The target is a YolD-like protein from Staphylococcus.

Target sequence: MKVINPDMPVFSEDQLSILNDKITYIMHKNIFCILSYWHNGYIQNIEGLIDRINTLENYIAITKGHDNNEIKIPLNHIVNIDF

Starting minibinder sequence: LSLFKAYFMGLDVVDIARKSKSLKEFKKNLKKFIKENYKLIKEAPDKVFEIMLRVAKLIGPEYDKAVKEVVKEMKKLFKELEKLNQ

Structure prediction before any mutation:
């Protein structure tokens, strides 16, 4: 189900810390995750492996399952991550 | 430097660790990252380094030690660079 959200996500420091710990663990263990992100007013989900992060260029790269499709998501569009 | 950006700079520590073949290479790459981002990190260096140390502890004791060494060196460099800008 698509969720309409006209505003990009805003995080408190506590929420940033929790998100940071989750992403650290997921990247370090290289495990599949479900990344929720804002895209043009909608919240979308992608399941895959985190390939890399680049804070200077403001993206996280995630690759779906076993295919070669890589998606770069702006860091400020990340809503949540689960595993 | 926003709080958001500071937290995500901590995740570059994990990314660098994943791409480095040794702790020696990791320390070299982390120093390069910090130097390349000097202008941004110098706006709130204590916060950025705090988060980097937090991430290092989560990924392992060898990384905790390595990041402590790098942060100590980079803080010294930042103080020297601040003097030159006066």
């Amino acid at each position: 189900m698509k969720v309409i959200n006209p505003d990009m996500p805003v995080f408190s420091e506590d929420q940033l810390s929790i998100l940071n710990d989750k992403i650290t663990y997921i990247m370090h263990k290289n495990i599949f995750c479900i990344l929720s992100y804002w895209h043009n007013g909608y919240i979308q989900n992608i399941e895959g492996l985190i390939d890399r992060i680049n804070t200077l260029e403001n993206y996280i790269a995630i690759t779906k399952g076993h295919d070669n499709n890589e998606i770069k998501i702006p860091l400020n569009h990340i809503v949540n991550i689960d595993f | 430097l926003s709080l958001f950006k500071a937290y995500f700079m901590g995740l570059d520590v994990v990314d660098i660790a994943r791409k480095s073949k040794s702790l020696k290479e990791f320390k070299k790459n982390l120093k390069k990252f910090i130097k390349e981002n000097y202008k941004l990190i110098k706006e709130a260096p204590d916060k950025v380094f705090e988060i980097m140390l937090r991430v290092a502890k989560l990924i392992g004791p060898e990384y905790d030690k390595a990041v402590k060494e790098v942060v100590k060196e980079m803080k010294k460099l930042f103080k020297e660079l601040e003097k030159l800008n006066q």

Every structure and every effect on binding described here is computed, and none is measured.

The first variant carries p.Leu3Val, in the binder's first helix, where Leu3 rests against the target's Glu13. The mutation is predicted to be harmless. Valine still reaches Glu13, so a shorter nonpolar side chain seems sufficient. The starting design remains the best design so far.

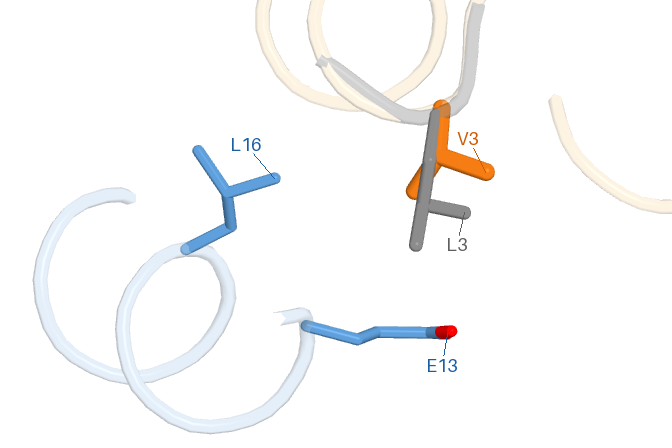
Close-up of p.Leu3Val near Glu13 and Leu16, with the old side chain gray, the new one orange and target residues blue. In every panel, a dashed line is a polar contact in that particular model; the discussion ignores those that don't recur across predictions.

Further along that helix comes p.Arg18Lys. Arg18 lies against the target's Met27 and hydrogen-bonds to Asn30 and the Ile50 backbone. Computed binding holds steady, and the mutation is not kept. Lysine trades those contacts for a hydrogen bond to the Met27 backbone, suggesting that another long, positive donor can serve here.

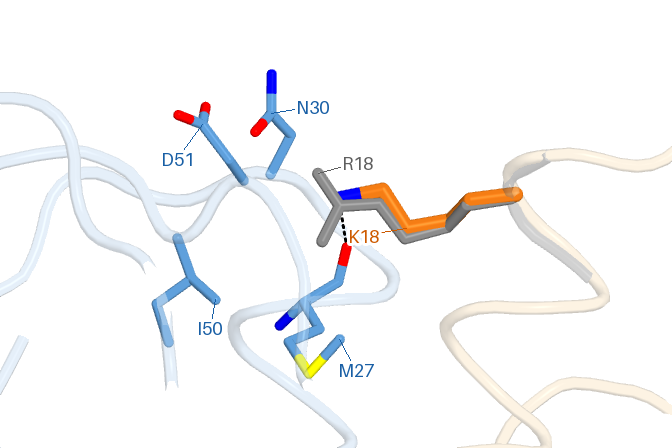
p.Arg18Lys beside the target's Met27, Asn30, Ile50 and Asp51.

The next variant pairs p.Leu11Tyr with p.Asp15Met, both in helix 1. Leu11 nestles among the target's Asn20, Ile23, Thr24 and Ile53, while Asp15 touches Arg52 and Ile53 and hydrogen-bonds to the Ile53 backbone. Computed binding goes down sharply, and the pair is dropped. The binder can no longer be placed reliably. Tyrosine may be too bulky for leucine's niche, and methionine cannot replace aspartate's hydrogen bond, but either could be responsible.

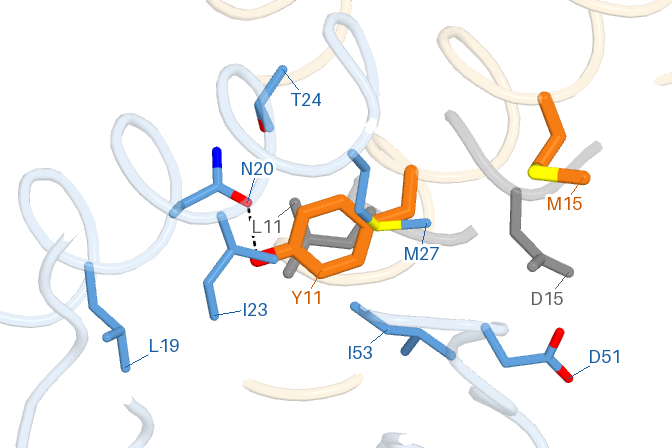
p.Leu11Tyr and p.Asp15Met with target residues including Asn20, Ile23, Thr24 and Ile53.

Another variant combines p.Arg18Tyr with p.Asn37Gln. Arg18 engages the target's Met27, Asn30 and Ile50, and Asn37, in helix 2, only grazes Leu56. The pair is predicted to be harmful and is discarded. Gln37 settles against Leu56, but Tyr18 finds no lasting partner, and the binder's Phe8 and Met9 lose contacts with Thr55. The rigid ring at 18 is the likelier cause, though it is not tested alone.

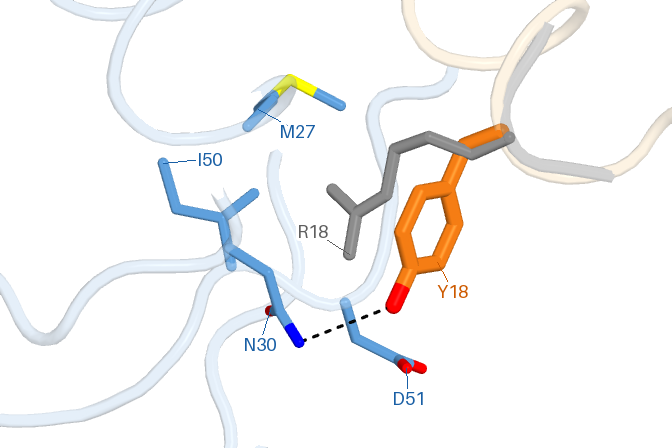
p.Arg18Tyr near the target's Met27, Asn30, Ile50 and Asp51.

Next are p.Lys5Glu in helix 1 and p.Arg54Lys in helix 3. Lys5 leans on the target's Thr55, while Arg54 hydrogen-bonds to Ser17 and forms a salt bridge with Asp21. Together they are predicted to be harmless, and neither is retained. Glu5 hardly reaches Thr55. Lys54 moves its hydrogen bond to Asn20 and keeps the salt bridge, so the preserved charge may be what counts.

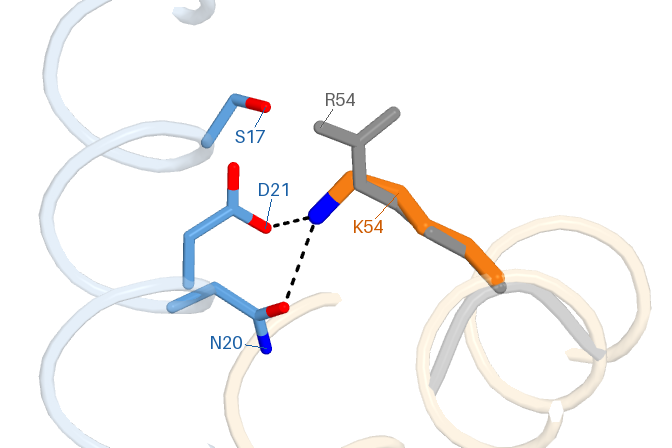
p.Arg54Lys with the target's Ser17, Asn20 and Asp21.

With p.Asn37Tyr, a ring replaces the helix 2 amide that brushes the target's Leu56. Computed binding is about the same, so the starting design stays. Tyrosine makes fuller contact with Leu56, but this peripheral patch apparently offers little.

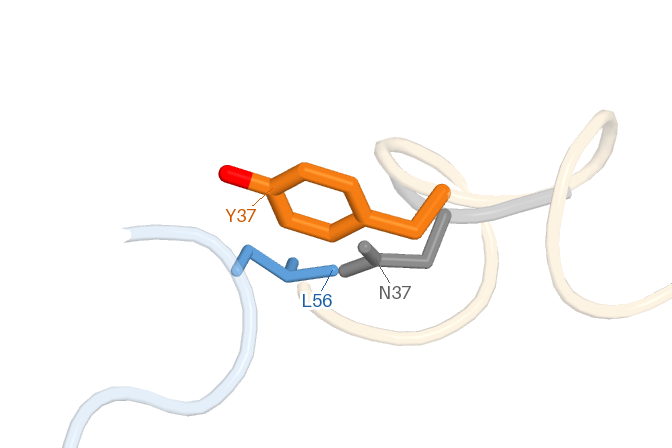
p.Asn37Tyr beside the target's Leu56.

The mutation p.Asp12Asn removes a charge from helix 1, where Asp12 hydrogen-bonds to the target's Thr55. Computed binding goes up, making this the best design so far. Asn12 keeps that bond. The binder's Lys5 and Arg18 gain hydrogen bonds to the backbones of Thr55 and Met27 respectively, and Asp15 meets Met27, although Phe8 loses its backbone bond to Thr55. A neutral amide is cheaper to shield from water than a carboxylate, which may let the helix seat better.

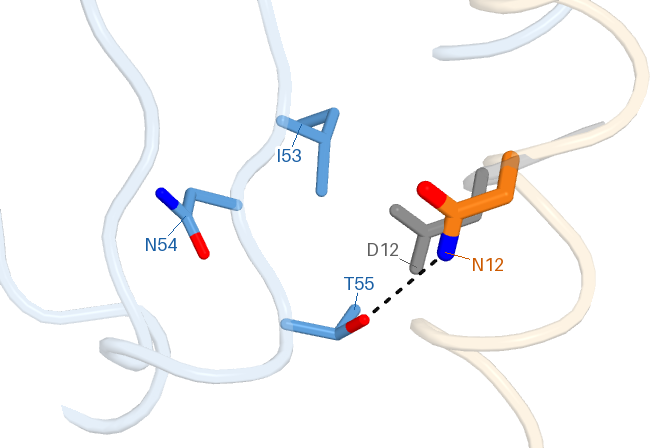
p.Asp12Asn near the target's Ile53, Asn54 and Thr55.

On the Asn12 background, p.Met9Thr shortens a helix 1 side chain that covers the target's Thr55. It is predicted to be harmless and is not adopted. Thr9 scarcely touches Thr55, and the binder's Lys5 and Asn12 lose their hydrogen bonds there, while its Arg18 and Lys19 gain bonds to the target's Asp51 backbone. These shifts may offset each other.

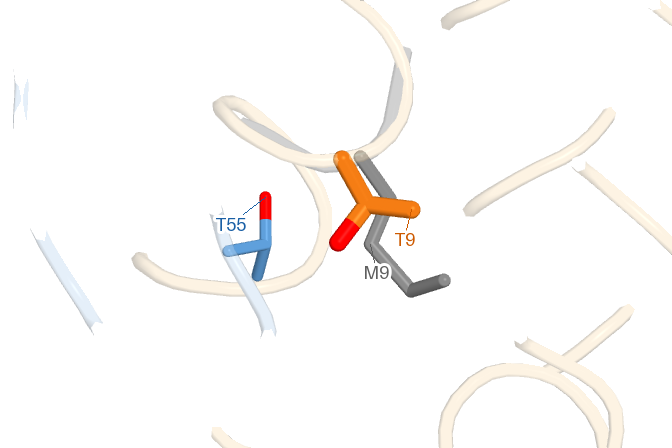
p.Met9Thr beside the target's Thr55.

The next mutation is p.Asp15Pro, within helix 1. In the best design so far, Asp15 sits against the target's Met27. Computed binding goes down, and aspartate stays. Proline still touches Met27, but the binder's Lys5 and Asn12 lose their bonds to Thr55, with Asn12 turning to the Ile53 backbone. Proline lacks the backbone hydrogen a helix needs and probably distorts this stretch.

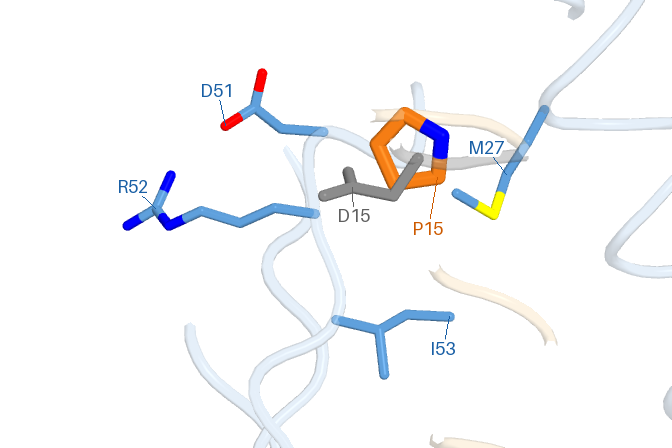
p.Asp15Pro among the target's Met27, Asp51, Arg52 and Ile53.

In helix 3, p.Lys47Ile replaces the lysine that forms a salt bridge with the target's Glu13. The change is predicted to be very harmful and is rejected. No dependable binding arrangement emerges. Isoleucine cannot pair with a carboxylate, which suggests that this salt bridge helps anchor the binder.

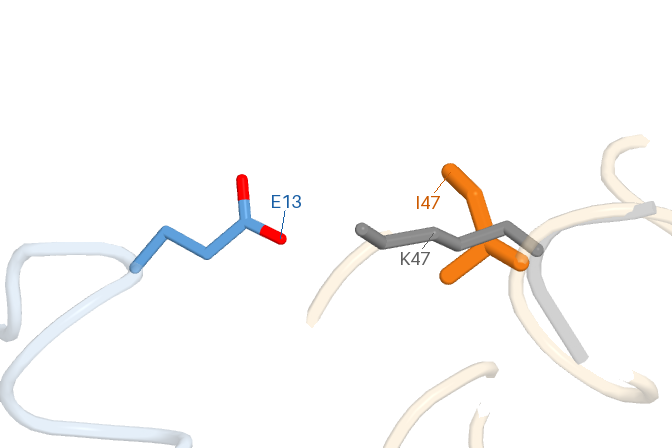
p.Lys47Ile laid onto the earlier design's pose, with the target's Glu13.

The following variant joins p.Lys47His to p.Ile59Pro, also in helix 3. Lys47 pairs with the target's Glu13, and Ile59 contacts His28 and hydrogen-bonds to it through its own backbone. Computed binding goes down steeply, and both are dropped. The binder's position is again uncertain. Histidine is shorter than lysine and mostly neutral, so it probably fails to hold Glu13, while proline may disturb the helix. Their effects cannot be separated.

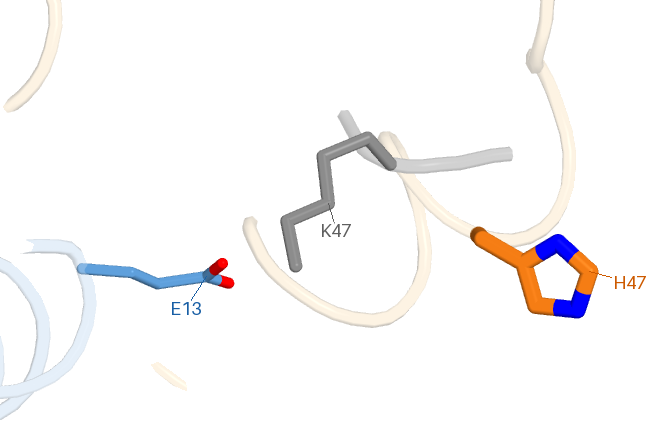
p.Lys47His laid onto the earlier design's pose, with the target's Glu13.

The mutation p.Arg54Gln alters the helix 3 residue that hydrogen-bonds to the target's Ser17 and pairs with Asp21. It is predicted to be strongly harmful, so arginine remains. The modelled complex has no trustworthy geometry. Glutamine can donate hydrogen bonds but has no charge. Since the Lys54 variant holds up, a positive partner for Asp21 looks like the requirement.

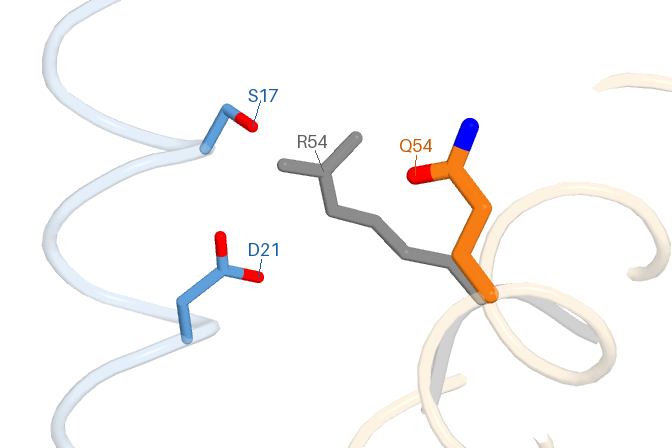
p.Arg54Gln laid onto the earlier design's pose, with the target's Ser17 and Asp21.

Near the start of helix 1, p.Phe4Tyr adds a hydroxyl to a ring lying against the target's Leu16, Leu75 and Asn76. The mutation is predicted to be helpful and joins Asn12 in the best design so far. Tyrosine keeps those contacts, reaches Phe11 and hydrogen-bonds to the Asn76 backbone, though the binder's Lys5 loses its bond to Thr55. The extra reach and polar tip plausibly suit a site where nonpolar side chains border available backbone groups.

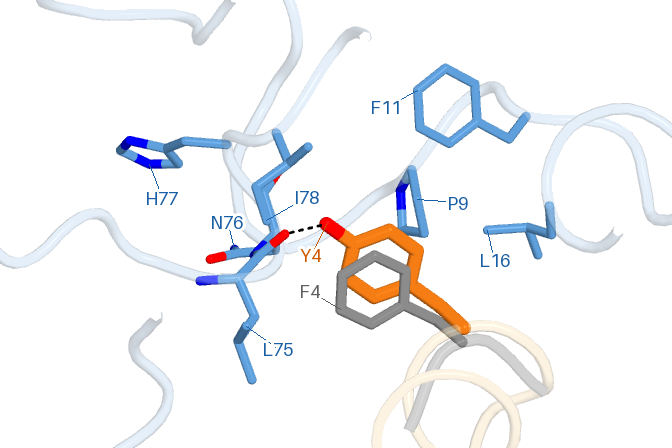
p.Phe4Tyr with target residues including Phe11, Leu16, Leu75 and Asn76.

The next variant adds p.Leu1Met and p.Tyr4Arg. Leu1, at the binder's tip, has no stable target contact, while Tyr4 touches the target's Phe11, Leu16, Leu75 and Asn76. Computed binding goes up, and both mutations enter the best design so far. Met1 also stays clear of the target. Arg4 lies along Leu16 and Asn76 and hydrogen-bonds to the backbones of Leu75 and Ile78. The binder's Lys5 now touches Thr55 and bonds to its backbone and to Asn58. The contacts point toward position 4, but neither mutation is isolated.

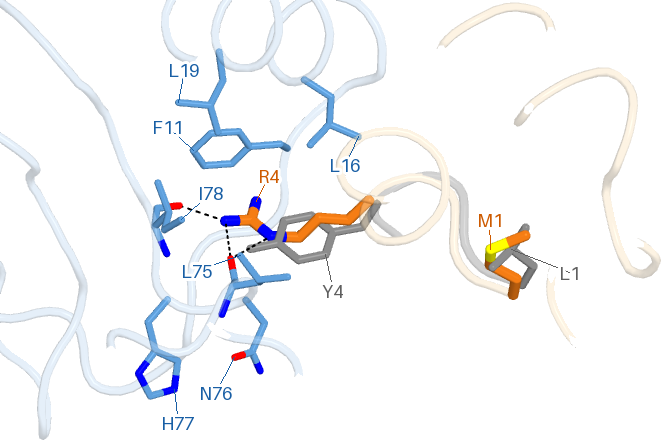
p.Tyr4Arg and p.Leu1Met with target residues including Leu16, Leu75, Asn76 and Ile78.

Then p.Leu3Phe and p.Tyr7Arg are tried together in helix 1. Leu3 touches the target's Glu13 and Leu16, while Tyr7 spans Glu13, Leu16, Ser17 and Asn20 and hydrogen-bonds to Glu13. The pair is predicted to be severely harmful and is set aside. Phe3 extends to Ser17, but Arg7 retains only Leu16 and Asn20, and the binder's Arg4 loses its hold on Leu16, Leu75 and Asn76. Losing the tyrosine ring may loosen this end of the helix, although crowding by Phe3 is also possible.

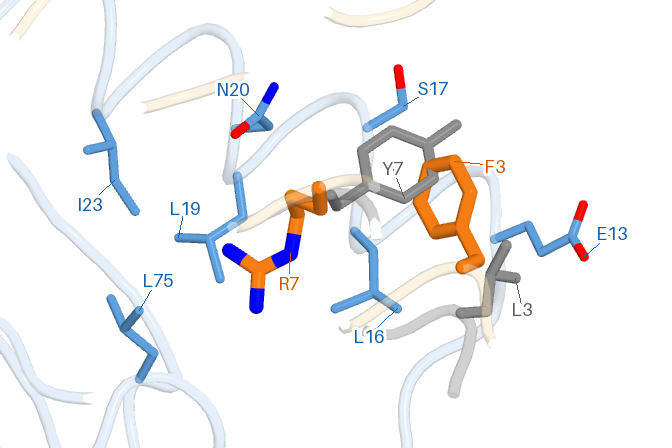
p.Tyr7Arg and p.Leu3Phe with target residues including Glu13, Leu16, Ser17 and Asn20.

With p.Arg4Met, a nonpolar chain replaces the arginine that touches the target's Leu16 and Asn76 and bonds to the Leu75 and Ile78 backbones. Computed binding barely moves, and Arg4 stays. Methionine contacts Phe11, Leu16 and Asn76 without those hydrogen bonds, and the binder's Phe8 reaches Leu19. Nonpolar contact can apparently substitute for both the charge and the bonds.

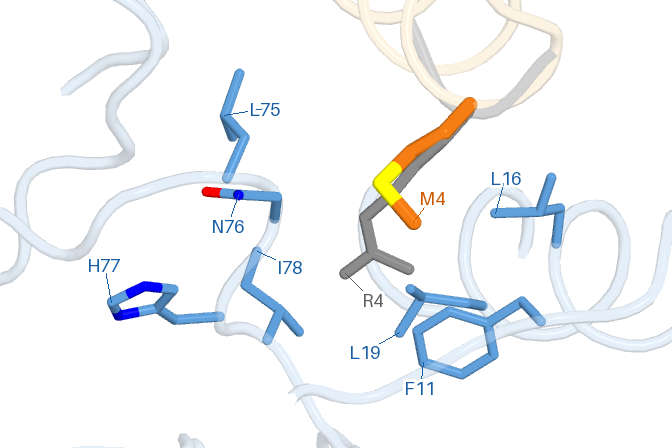
p.Arg4Met with target residues including Phe11, Leu16, Asn76 and Ile78.

The mutation p.Arg18Lys returns on the current background, where Arg18 touches the target's Met27 and hydrogen-bonds to Asn30 and the backbones of Met27 and Ile50. It is again predicted to be harmless and is not carried forward. Lysine keeps only the Met27 interactions, so the bonds to Asn30 and Ile50 seem dispensable.

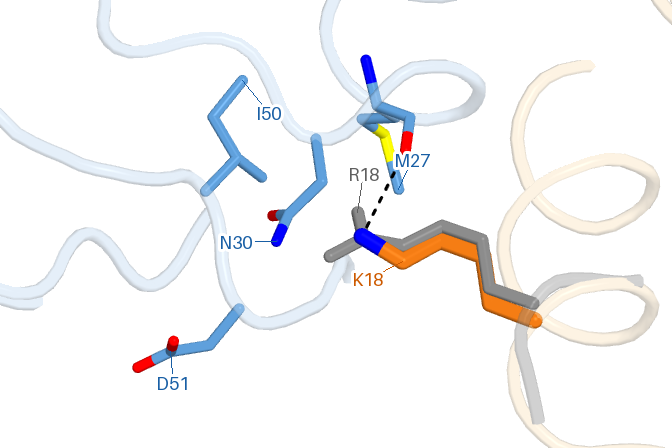
p.Arg18Lys near the target's Met27, Asn30, Ile50 and Asp51.

Another variant carries p.Arg4His, replacing the binder's contact with Leu16, Asn76 and the Leu75 and Ile78 backbones on the target. Computed binding is essentially unchanged, so arginine is kept. Histidine touches Leu16, Leu75 and Asn76 and preserves the bond to the Leu75 backbone. This site appears to accept varied side chains that cover Leu16 and Asn76.

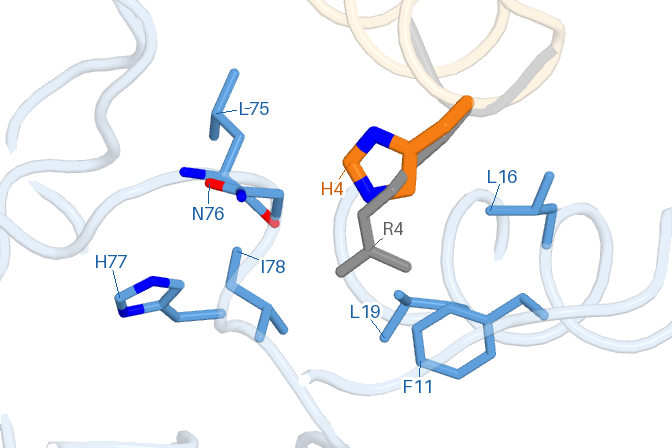
p.Arg4His with target residues including Leu16, Leu75, Asn76 and Ile78.

In helix 3, p.Val55Asp changes a binder residue that only skims the target's Asn20 and Thr24. The mutation is predicted to be harmful and is not kept. Aspartate hydrogen-bonds to both but sits close to the target's Asp21, while the binder's Leu11 loses Asn20 and its Arg18 loses Asn30. Repulsion between the carboxylates probably outweighs the new bonds.

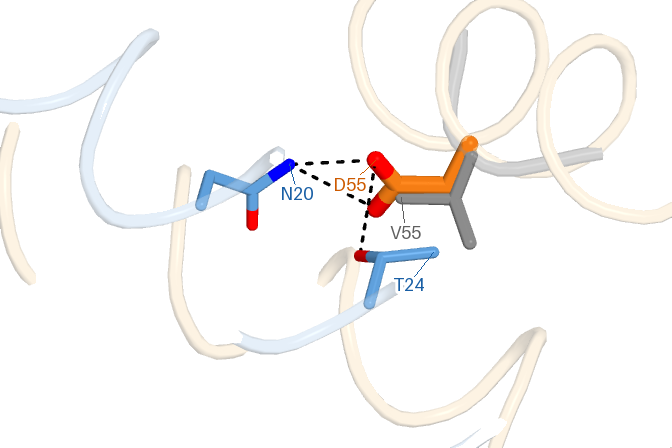
p.Val55Asp beside the target's Asn20 and Thr24.

The best design overall carries p.Leu1Met, p.Phe4Arg (reached through tyrosine) and p.Asp12Asn. Its predicted binding is far better than the starting design's, and its interface is modelled with confidence.

Final sequence: MSLRKAYFMGLNVVDIARKSKSLKEFKKNLKKFIKENYKLIKEAPDKVFEIMLRVAKLIGPEYDKAVKEVVKEMKKLFKELEKLNQ

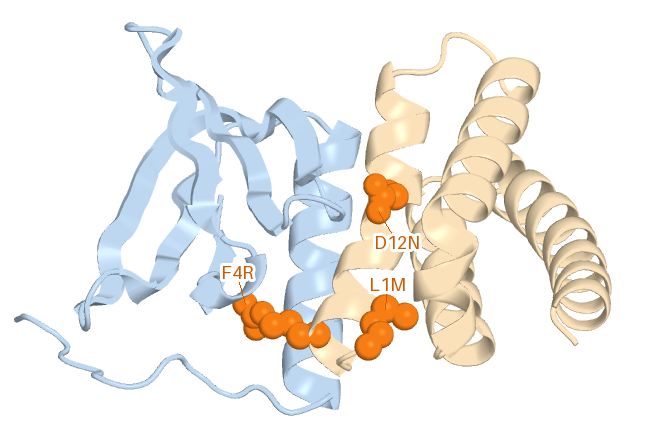
The final complex, with the target pale blue, the binder pale orange and side chains that differ from the start as orange spheres.

For this target, the predictions favor a binder whose first helix supplies most of the contact and whose third supplies positive charge. The clearest needs are lysine at binder position 47, facing the target's Glu13, and arginine or lysine at 54, facing Asp21. Along helix 1, the best design places Tyr7 over the target's Glu13 to Asn20, Phe8 against Ile53, Leu75 and Ile78, and Leu11 between Ile23 and Ile53. Positions 7 and 11 are changed only in pairs and Phe8 is untested, so keeping them is a cautious inference. The same holds for Val14, Leu58 and Ile59, which cover the target's surface from Asp21 to His28.

Binder position 12 favors neutral asparagine over aspartate beside the target's Thr55. Position 4 prefers tyrosine to phenylalanine and, with Met1 present, does about equally well with arginine, methionine or histidine against Leu16 and Asn76. Position 18 suits a long, positive donor near Met27, while 3, 9 and 37 allow some variation. The predictions argue against removing the positive charge at 47 or 54, putting proline within helix 1, or bringing a carboxylate near the target's Asp21, and less certainly against bulky rings at 11 or 18.